Scientist: A phenylalanine juts from a helix amid the site on this nuclear transport factor 2 family protein from Flavobacterium, with charged residues nearby. Our binder is a nanobody.

The target sequence is: MKIKTVCADKMILQSISESSVKGNKLSNESAAEFYKSIATIPSTMKFQEKILSYNIQIDGTMAHVWTPYEFYLNDKLSHTGVNTFTLFKEKDSWKIIYLIDTRRK

The starting nanobody is: QVQLVESGGGLVQAGGSLRLSCAASRSLAIPKEMGWYRQAPGKQRELVADIDKDGNTIYADSVKGRFTIARDNAKNTAYLQMNSLKPEDTAVYYCNAELSYRLGIYLWGQGTQVTVSS

A model of the two together, with the target as the first chain:
């Protein structure tokens, strides 16, 4: 996973969960918390995010990317939603500075 | 690798109490949410209670006022105190943990039987 190599040090990460059982919730997660969580996932667990399309808009050194997605856990559809990324071009590389997604079952 | 280890189930008379525990052992991160679901024979699995890392809770209507969920983040453990138990609370109780809001991955325990006799 290459998330750390393309993410800014001060990246803001949020997630919106939509659930008929638990309600809708906006959550925050630091990049450090996210990296730790990935390291905790059992190695026997197979997961895959399938990006359905990309919509990209660029203004100078800013980019916004809209990606509808499907997330699979052990080859079964787990949830869907949209990722949104805001990126900043730092010298020769684009860095994600803000990520918010939606997820619903 | 994280493992969910459940304990505290068993047989109890109606009106009695049980305390379930679920430890998220070997976790490098504090689970974002931990909770309990239950499944009785012939029924779908249903939410019982959920608690996030900040202490916010959700309860099913059928258990409000009788069950209390709590967590100890230092031990990565969630507790379900079940009071005033009824025969309809009989089910297998499953611990559940969400490790990362971004990934939306949930882990499930193997389940522990709770049987409430009349």
């Amino acid at each position: 996973m290459k998330i750390k190599t393309v993410c800014a040090d001060k990246m803001i990460l949020q997630s919106i969960s939509e659930s008929s059982v638990k309600g809708n919730k906006l959550s925050n997660e630091s990049a450090a918390e996210f990296y730790k969580s990935i390291a905790t996932i059992p190695s026997t667990m197979k997961f895959q995010e399938k990006i359905l399309s990309y919509n990209i808009q660029i203004d100078g050194t800013m980019a916004h990317v809209w990606t509808p997605y499907e997330f699979y856990l052990n080859d079964k559809l787990s949830h869907t939603g949209v990722n949104t990324f805001t990126l900043f071009k730092e010298k020769d590389s684009w860095k994600i500075i803000y990520l918010i997604d939606t997820r619903r079952k | 690798q994280v493992q969910l280890v459940e304990s505290g189930g068993g047989l109890v008379q109606a009106g009695g109490s049980l305390r379930l525990s679920c430890a998220a052992s070997r976790s490098l991160a504090i689970p974002k949410e931990m909770g309990w679901y239950r499944q009785a024979p012939g029924k779908q699995r249903e939410l019982v209670a959920d608690i996030d890392k900040d202490g916010n809770t959700i309860y099913a209507d059928s258990v409000k006022g009788r069950f209390t969920i709590a967590r100890d983040n230092a031990k990565n453990t969630a507790y379900l105190q079940m009071n005033s138990l009824k025969p309809e609370d009989t089910a297998v109780y499953y611990c559940n943990a969400e490790l990362s809001y971004r990934l939306g991955i949930y882990l499930w325990g193997q389940g522990t039987q709770v049987t409430v006799s009349s």

How do they meet?

Colleague: The binder's CDR3 lies against that residue, target Phe34, while acidic side chains in CDR1 and CDR2 face target Lys22 and Lys25. Numbering is sequential along each chain, with no antibody scheme. All structures and binding effects here are computed, not measured.

Scientist: Call the best design so far the template. What does S100H/R102V in CDR3 do to the starting one?

Colleague: The modelled interaction stays about level. His100 trades serine's hydrogen bond to target Glu29 for one to the target's Ser37 backbone. Val102 loses arginine's salt bridges to target Glu49 and Asp101 but still touches Phe34. Either those bridges are dispensable or the new contacts compensate.

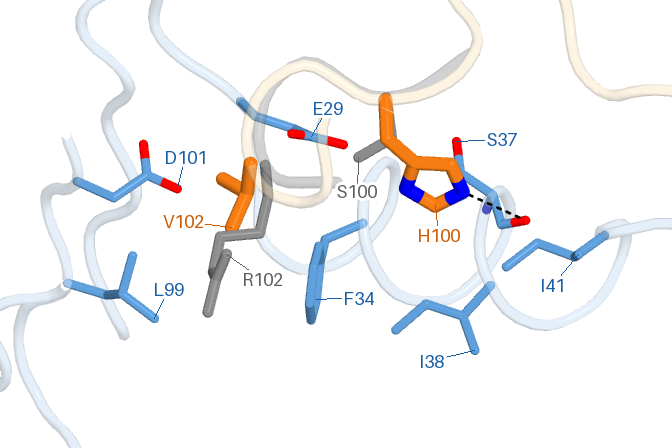
S100H/R102V near target Glu29, Phe34, Ser37 and Asp101, with old side chains gray, new ones orange and target residues blue. These views use one predicted model apiece and draw its polar contacts as dashes; the text follows the consensus of the predictions, so the two can differ.

Scientist: And S100N alone?

Colleague: Predicted stability is essentially unchanged. Asn100 hydrogen-bonds to target Ser37 instead of Glu29, while binder Leu99 loses its backbone bond to that serine. Added packing elsewhere in CDR3 may balance the loss.

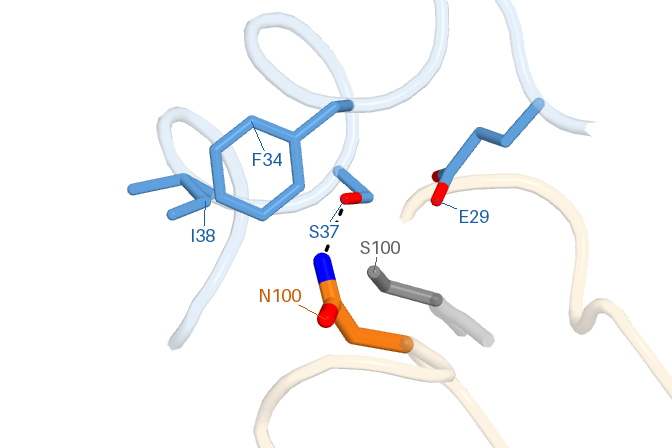
S100N beside target Glu29, Phe34 and Ser37.

Scientist: What about Y106E, further along CDR3?

Colleague: It is predicted to stabilize the complex, and this variant becomes the template. The tyrosine only grazes the target, whereas Glu106 forms a salt bridge with target Lys105. Matching that positive charge probably explains the gain.

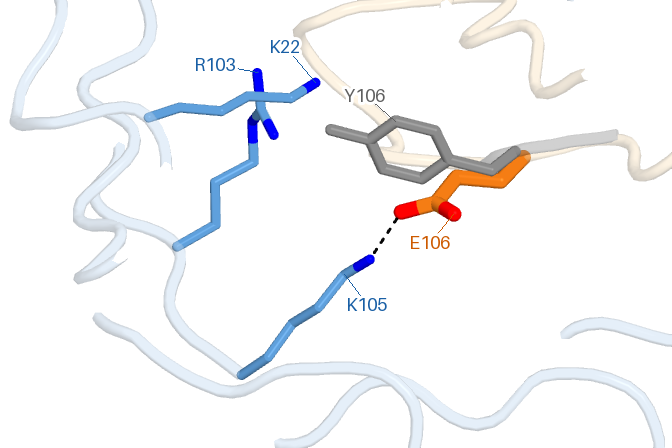
Y106E with target Lys22, Arg103 and Lys105.

Scientist: How does G104K fare in the same loop?

Colleague: The modelled interaction gets weaker. Lys104 rests against target His79 and Arg103, which glycine hardly reaches, but binder Leu103 loses its backbone hydrogen bond to that histidine. The loop may need glycine's small size or flexibility.

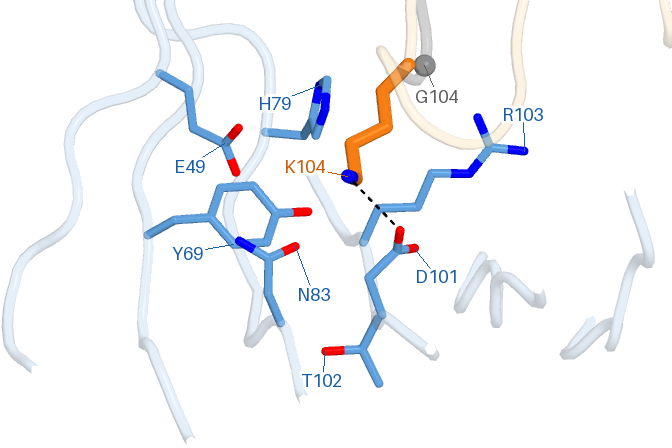
G104K among target His79, Asp101 and Arg103.

Scientist: Over in CDR1, what comes of S27D?

Colleague: The prediction hardly moves. Serine and aspartate both merely brush target Thr40, so the added charge apparently has no partner.

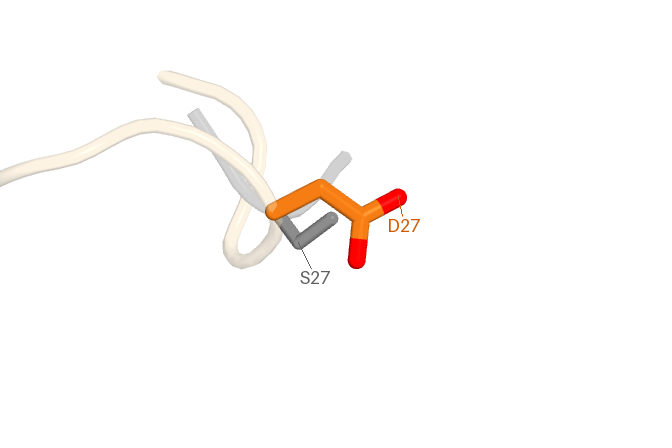
S27D, with no target residue close enough to draw.

Scientist: Suppose CDR2 and CDR3 change together, with D50Y/Y101W?

Colleague: That pair is predicted to destabilize the complex. Tyr50 replaces a salt bridge to target Lys22 with a hydrogen bond. Trp101 still lies on target Ser27, but its backbone no longer bonds to target Ser15 or Glu29. Lost charge, added bulk or both could be responsible.

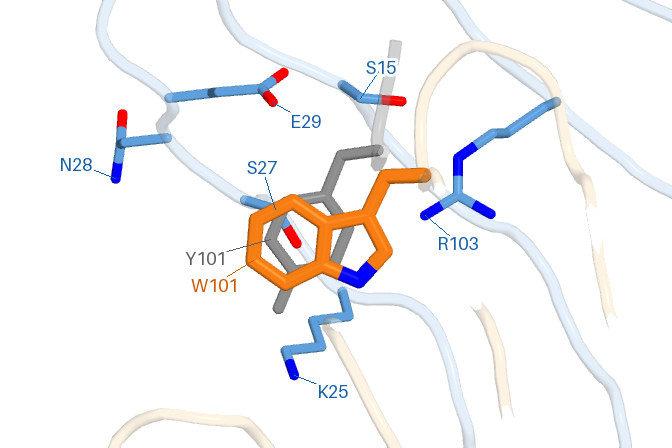
Y101W with target Ser15, Ser27, Glu29 and Arg103.

Scientist: And E33N/Y101F, in CDR1 and CDR3?

Colleague: Here the modelled interaction weakens. Binder Glu33 pairs with target Lys22 and Lys25, while asparagine finds no lasting contact. Phe101 keeps the packing on target Ser27 but lacks the backbone bond to Glu29. Neither substitution can be blamed alone.

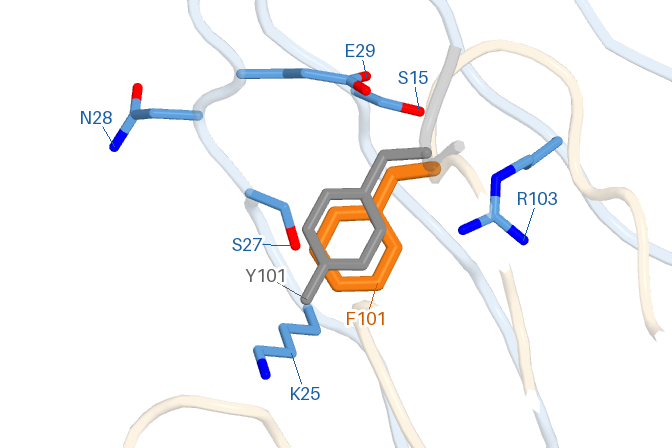
Y101F near target Lys25, Ser27 and Glu29.

Scientist: What does S100N do now that the template carries Glu106?

Colleague: This time it is predicted to destabilize the complex. Asn100 again switches from target Glu29 to Ser37, and now binder Tyr101 also loses its backbone bond to target Ser15. That might tip the balance, though the contacts don't show why the background matters.

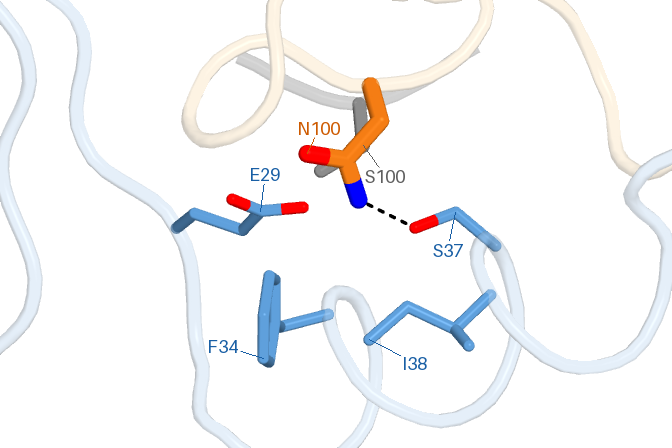
S100N amid target Glu29, Phe34, Ser37 and Ile38.

Scientist: How about K32Q in CDR1?

Colleague: Predicted binding holds about steady. Lysine's salt bridges to target Glu29 and Glu33 give way to a hydrogen bond with the latter. New contacts from the binder's N-terminus to target Thr40 and Pro42 may make up the difference.

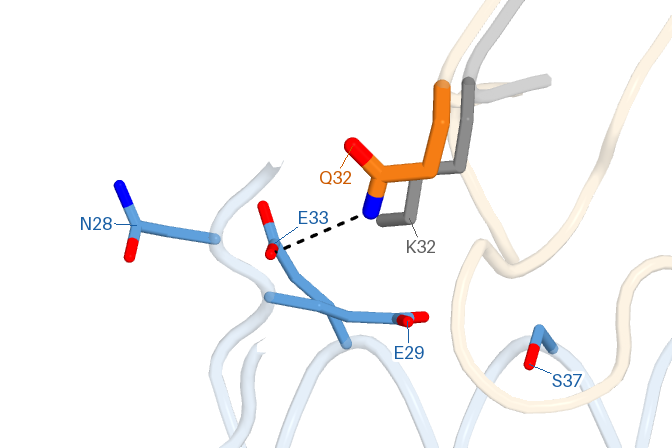
K32Q facing target Glu29 and Glu33.

Scientist: What happens with Y101D in CDR3?

Colleague: The modelled interaction gets weaker. Asp101 brings a negative charge close to target Glu29 and loses the backbone bond to it. Repulsion is a plausible cause, as is removal of the aromatic ring.

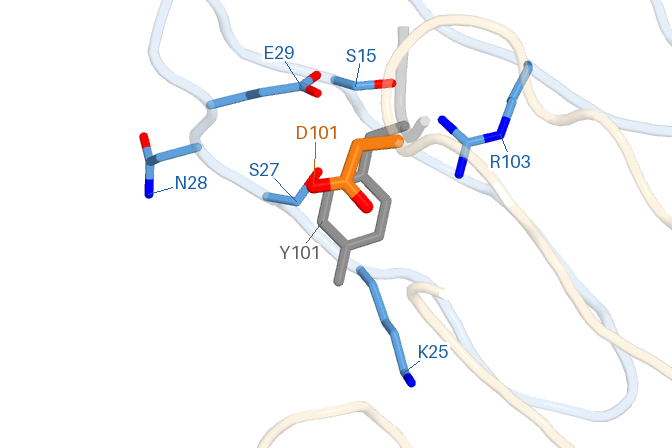
Y101D beside target Ser27, Glu29 and Arg103.

Scientist: And A29S/E106Y, spanning CDR1 and CDR3?

Colleague: Together they are predicted to destabilize the complex. Ser29 adds a hydrogen bond to target Ser37 and Tyr106 makes one to target Arg103, but the salt bridge to Lys105 disappears. Given the earlier Y106E result, losing glutamate is the likelier cause.

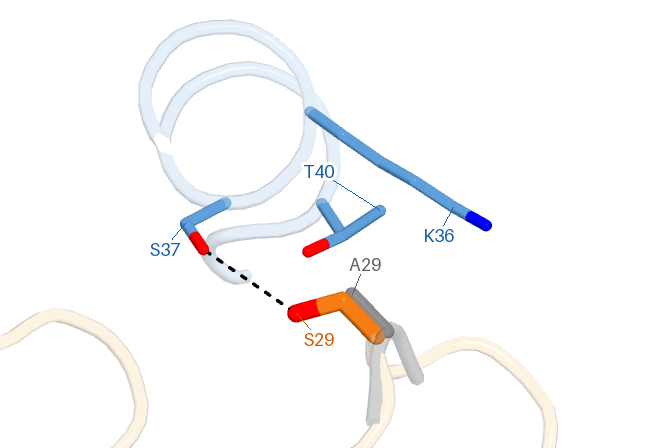
A29S with target Lys36, Ser37 and Thr40.

Scientist: What does D52S do in CDR2?

Colleague: It leaves the modelled interaction much as it was. The salt bridge to target Lys25 goes, and serine makes no stable contact. Binder Glu33 still pairs with that lysine, which may be enough.

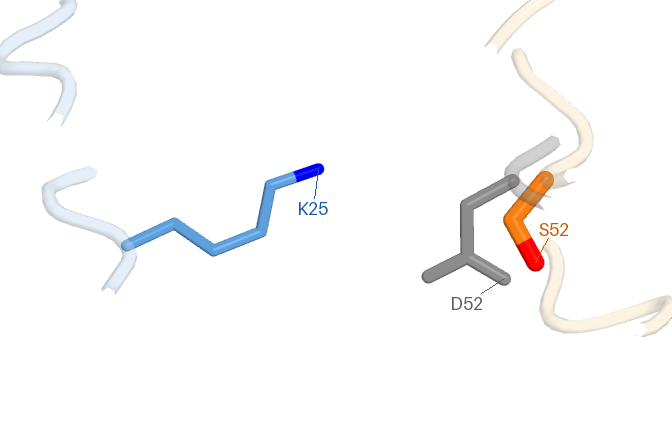
D52S near target Lys25.

Scientist: And L28P/D52V, in CDR1 and CDR2?

Colleague: The complex is predicted to be less stable. Pro28 sits more snugly on target Thr40, Val52 gives up the bridge to target Lys25, and CDR3 loses hydrogen bonds to target Ser37 and Glu29. Since serine is tolerated at 52, the missing bridge alone seems insufficient; proline or valine may shift the loops.

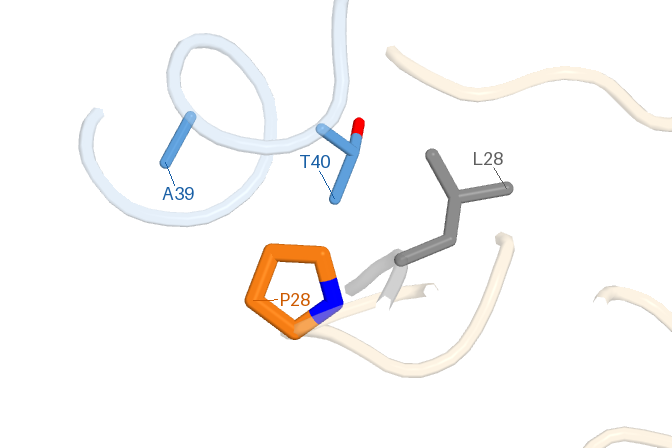
L28P beside target Ala39 and Thr40.

Scientist: Back in CDR3, what about Y101D/R102Y?

Colleague: This variant weakens the modelled interaction. Asp101 gains a salt bridge to target Arg103 but sits near the like-charged Glu29. Tyr102 packs against target Phe34 yet lacks arginine's links to target Glu49, Asp101 and Asn83. Both substitutions could worsen the charge match.

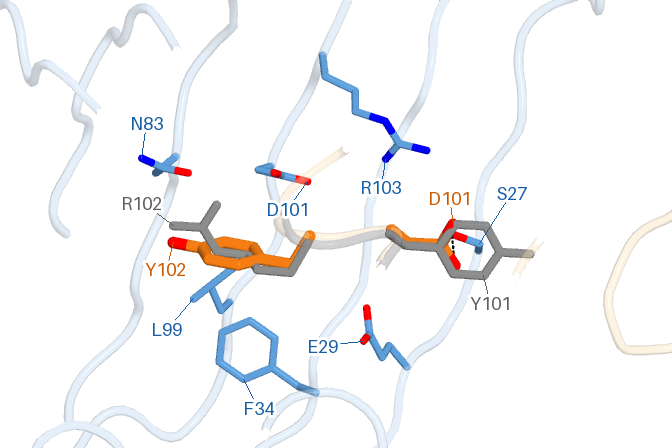
Y101D/R102Y among target Glu29, Phe34, Asp101 and Arg103.

Scientist: How does Y101R/I105V turn out?

Colleague: It is predicted to destabilize the complex. Arg101 loses tyrosine's backbone bonds to target Ser15 and Glu29. Valine, a carbon shorter than isoleucine, still touches target Ile41 and Met45 but no longer Phe47 or Phe71. Either loss could matter.

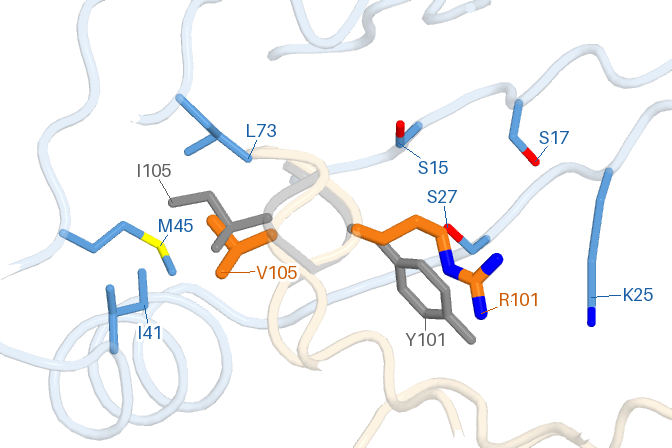
Y101R/I105V with target Ser15, Ser27, Ile41 and Met45.

Scientist: And S100R/I105V?

Colleague: Again the modelled interaction gets weaker. Arg100 lies along target Phe34, Ser37 and Ile38 without serine's bond to Glu29, and binder Tyr101 loses backbone bonds. Val105 retains only target Met45. Valine is common to both variants, which suggests a packing cost without isolating it.

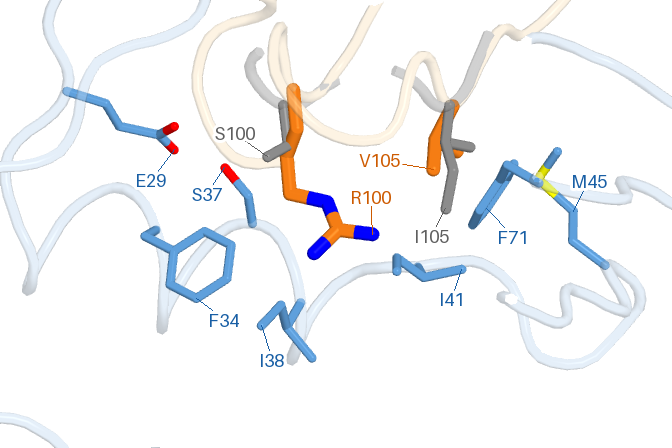
S100R/I105V near target Phe34, Ser37, Met45 and Phe71.

Scientist: What of K32R/K53I, in CDR1 and CDR2?

Colleague: The modelled interaction gets stronger, so both substitutions enter the template. Where Lys32 bridges target Glu29 and Glu33, arginine pairs with and rests against the latter. Binder Tyr101 gains packing on target Glu29. Lys53 only skims the target, and isoleucine has no persistent contact. These small shifts don't clearly explain the gain.

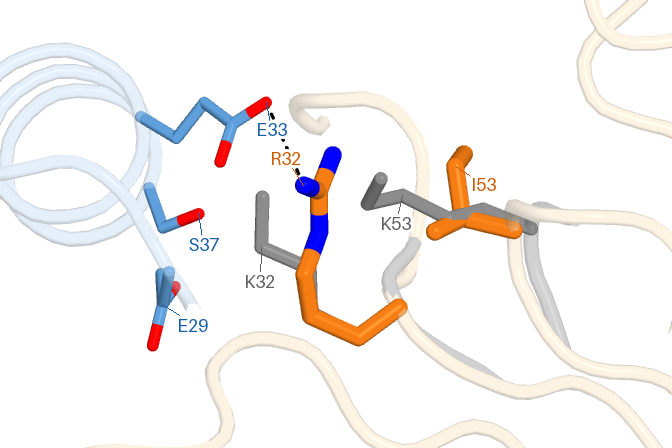
K32R/K53I with target Glu29, Glu33 and Ser37.

Scientist: And E98L/S100T in CDR3?

Colleague: They are predicted to stabilize the complex, and both are kept. Leu98 gives up a salt bridge to target Arg103. Thr100 preserves the hydrogen bond to target Glu29 and adds packing on Phe34, plausibly through its extra methyl group. Binder Leu103 also reaches target Phe47. The credit belongs to the pair.

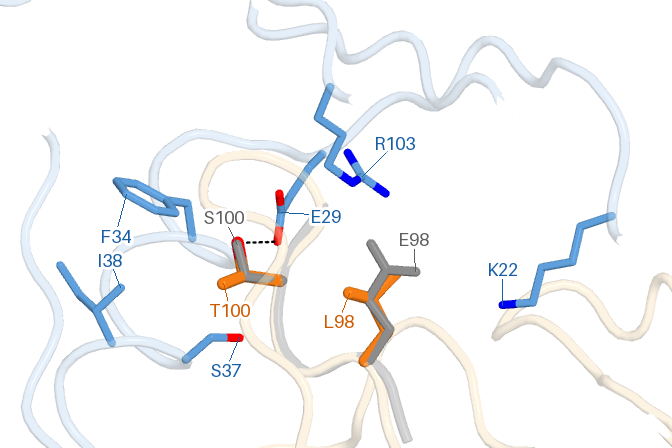
E98L/S100T beside target Glu29, Phe34 and Arg103.

Scientist: Which design comes out best overall?

Colleague: The one carrying K32R/K53I/E98L/S100T/Y106E. Its modelled interaction is far stronger than the starting nanobody's, and its interface is predicted with confidence.

Its sequence is: QVQLVESGGGLVQAGGSLRLSCAASRSLAIPREMGWYRQAPGKQRELVADIDIDGNTIYADSVKGRFTIARDNAKNTAYLQMNSLKPEDTAVYYCNALLTYRLGIELWGQGTQVTVSS

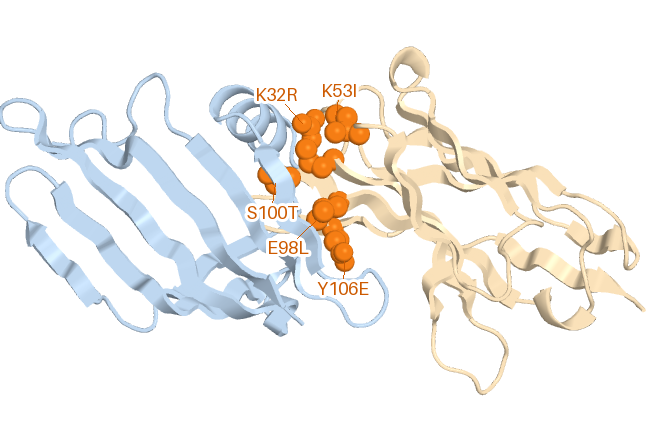
The whole final complex, with the target pale blue, the binder pale orange and side chains that differ from the start as orange spheres.

Scientist: So what does this target want from a binder?

Colleague: The predictions favor a CDR3 that combines backbone hydrogen bonds with hydrophobic packing. At binder position 100, a small hydroxyl side chain reaches target Glu29, and threonine also touches Phe34. Tyrosine is favored at 101 and glycine at 104, while Leu103 and Ile105 cover target Phe47 and Phe71. Binder Arg102 pairs with target Glu49 and Asp101, although valine is tolerated there alongside His100.

Around that core, the predictions favor complementary charges: binder Glu106 for target Lys105, binder Arg32 for target Glu33, and binder Glu33 and Asp50 for the target's Lys22 and Lys25 patch. Of these, only Glu106 has its benefit isolated by a single substitution. Binder Ile53 and Leu98 arrive in favorable pairs but make little contact, and positions 27 and 52 allow some change.

They disfavor an acid at binder 101, lysine at 104 and, less certainly, shortening Ile105. Be wary of any new side-chain contact that costs CDR3 its backbone bonds to target Ser15, Glu29 or His79.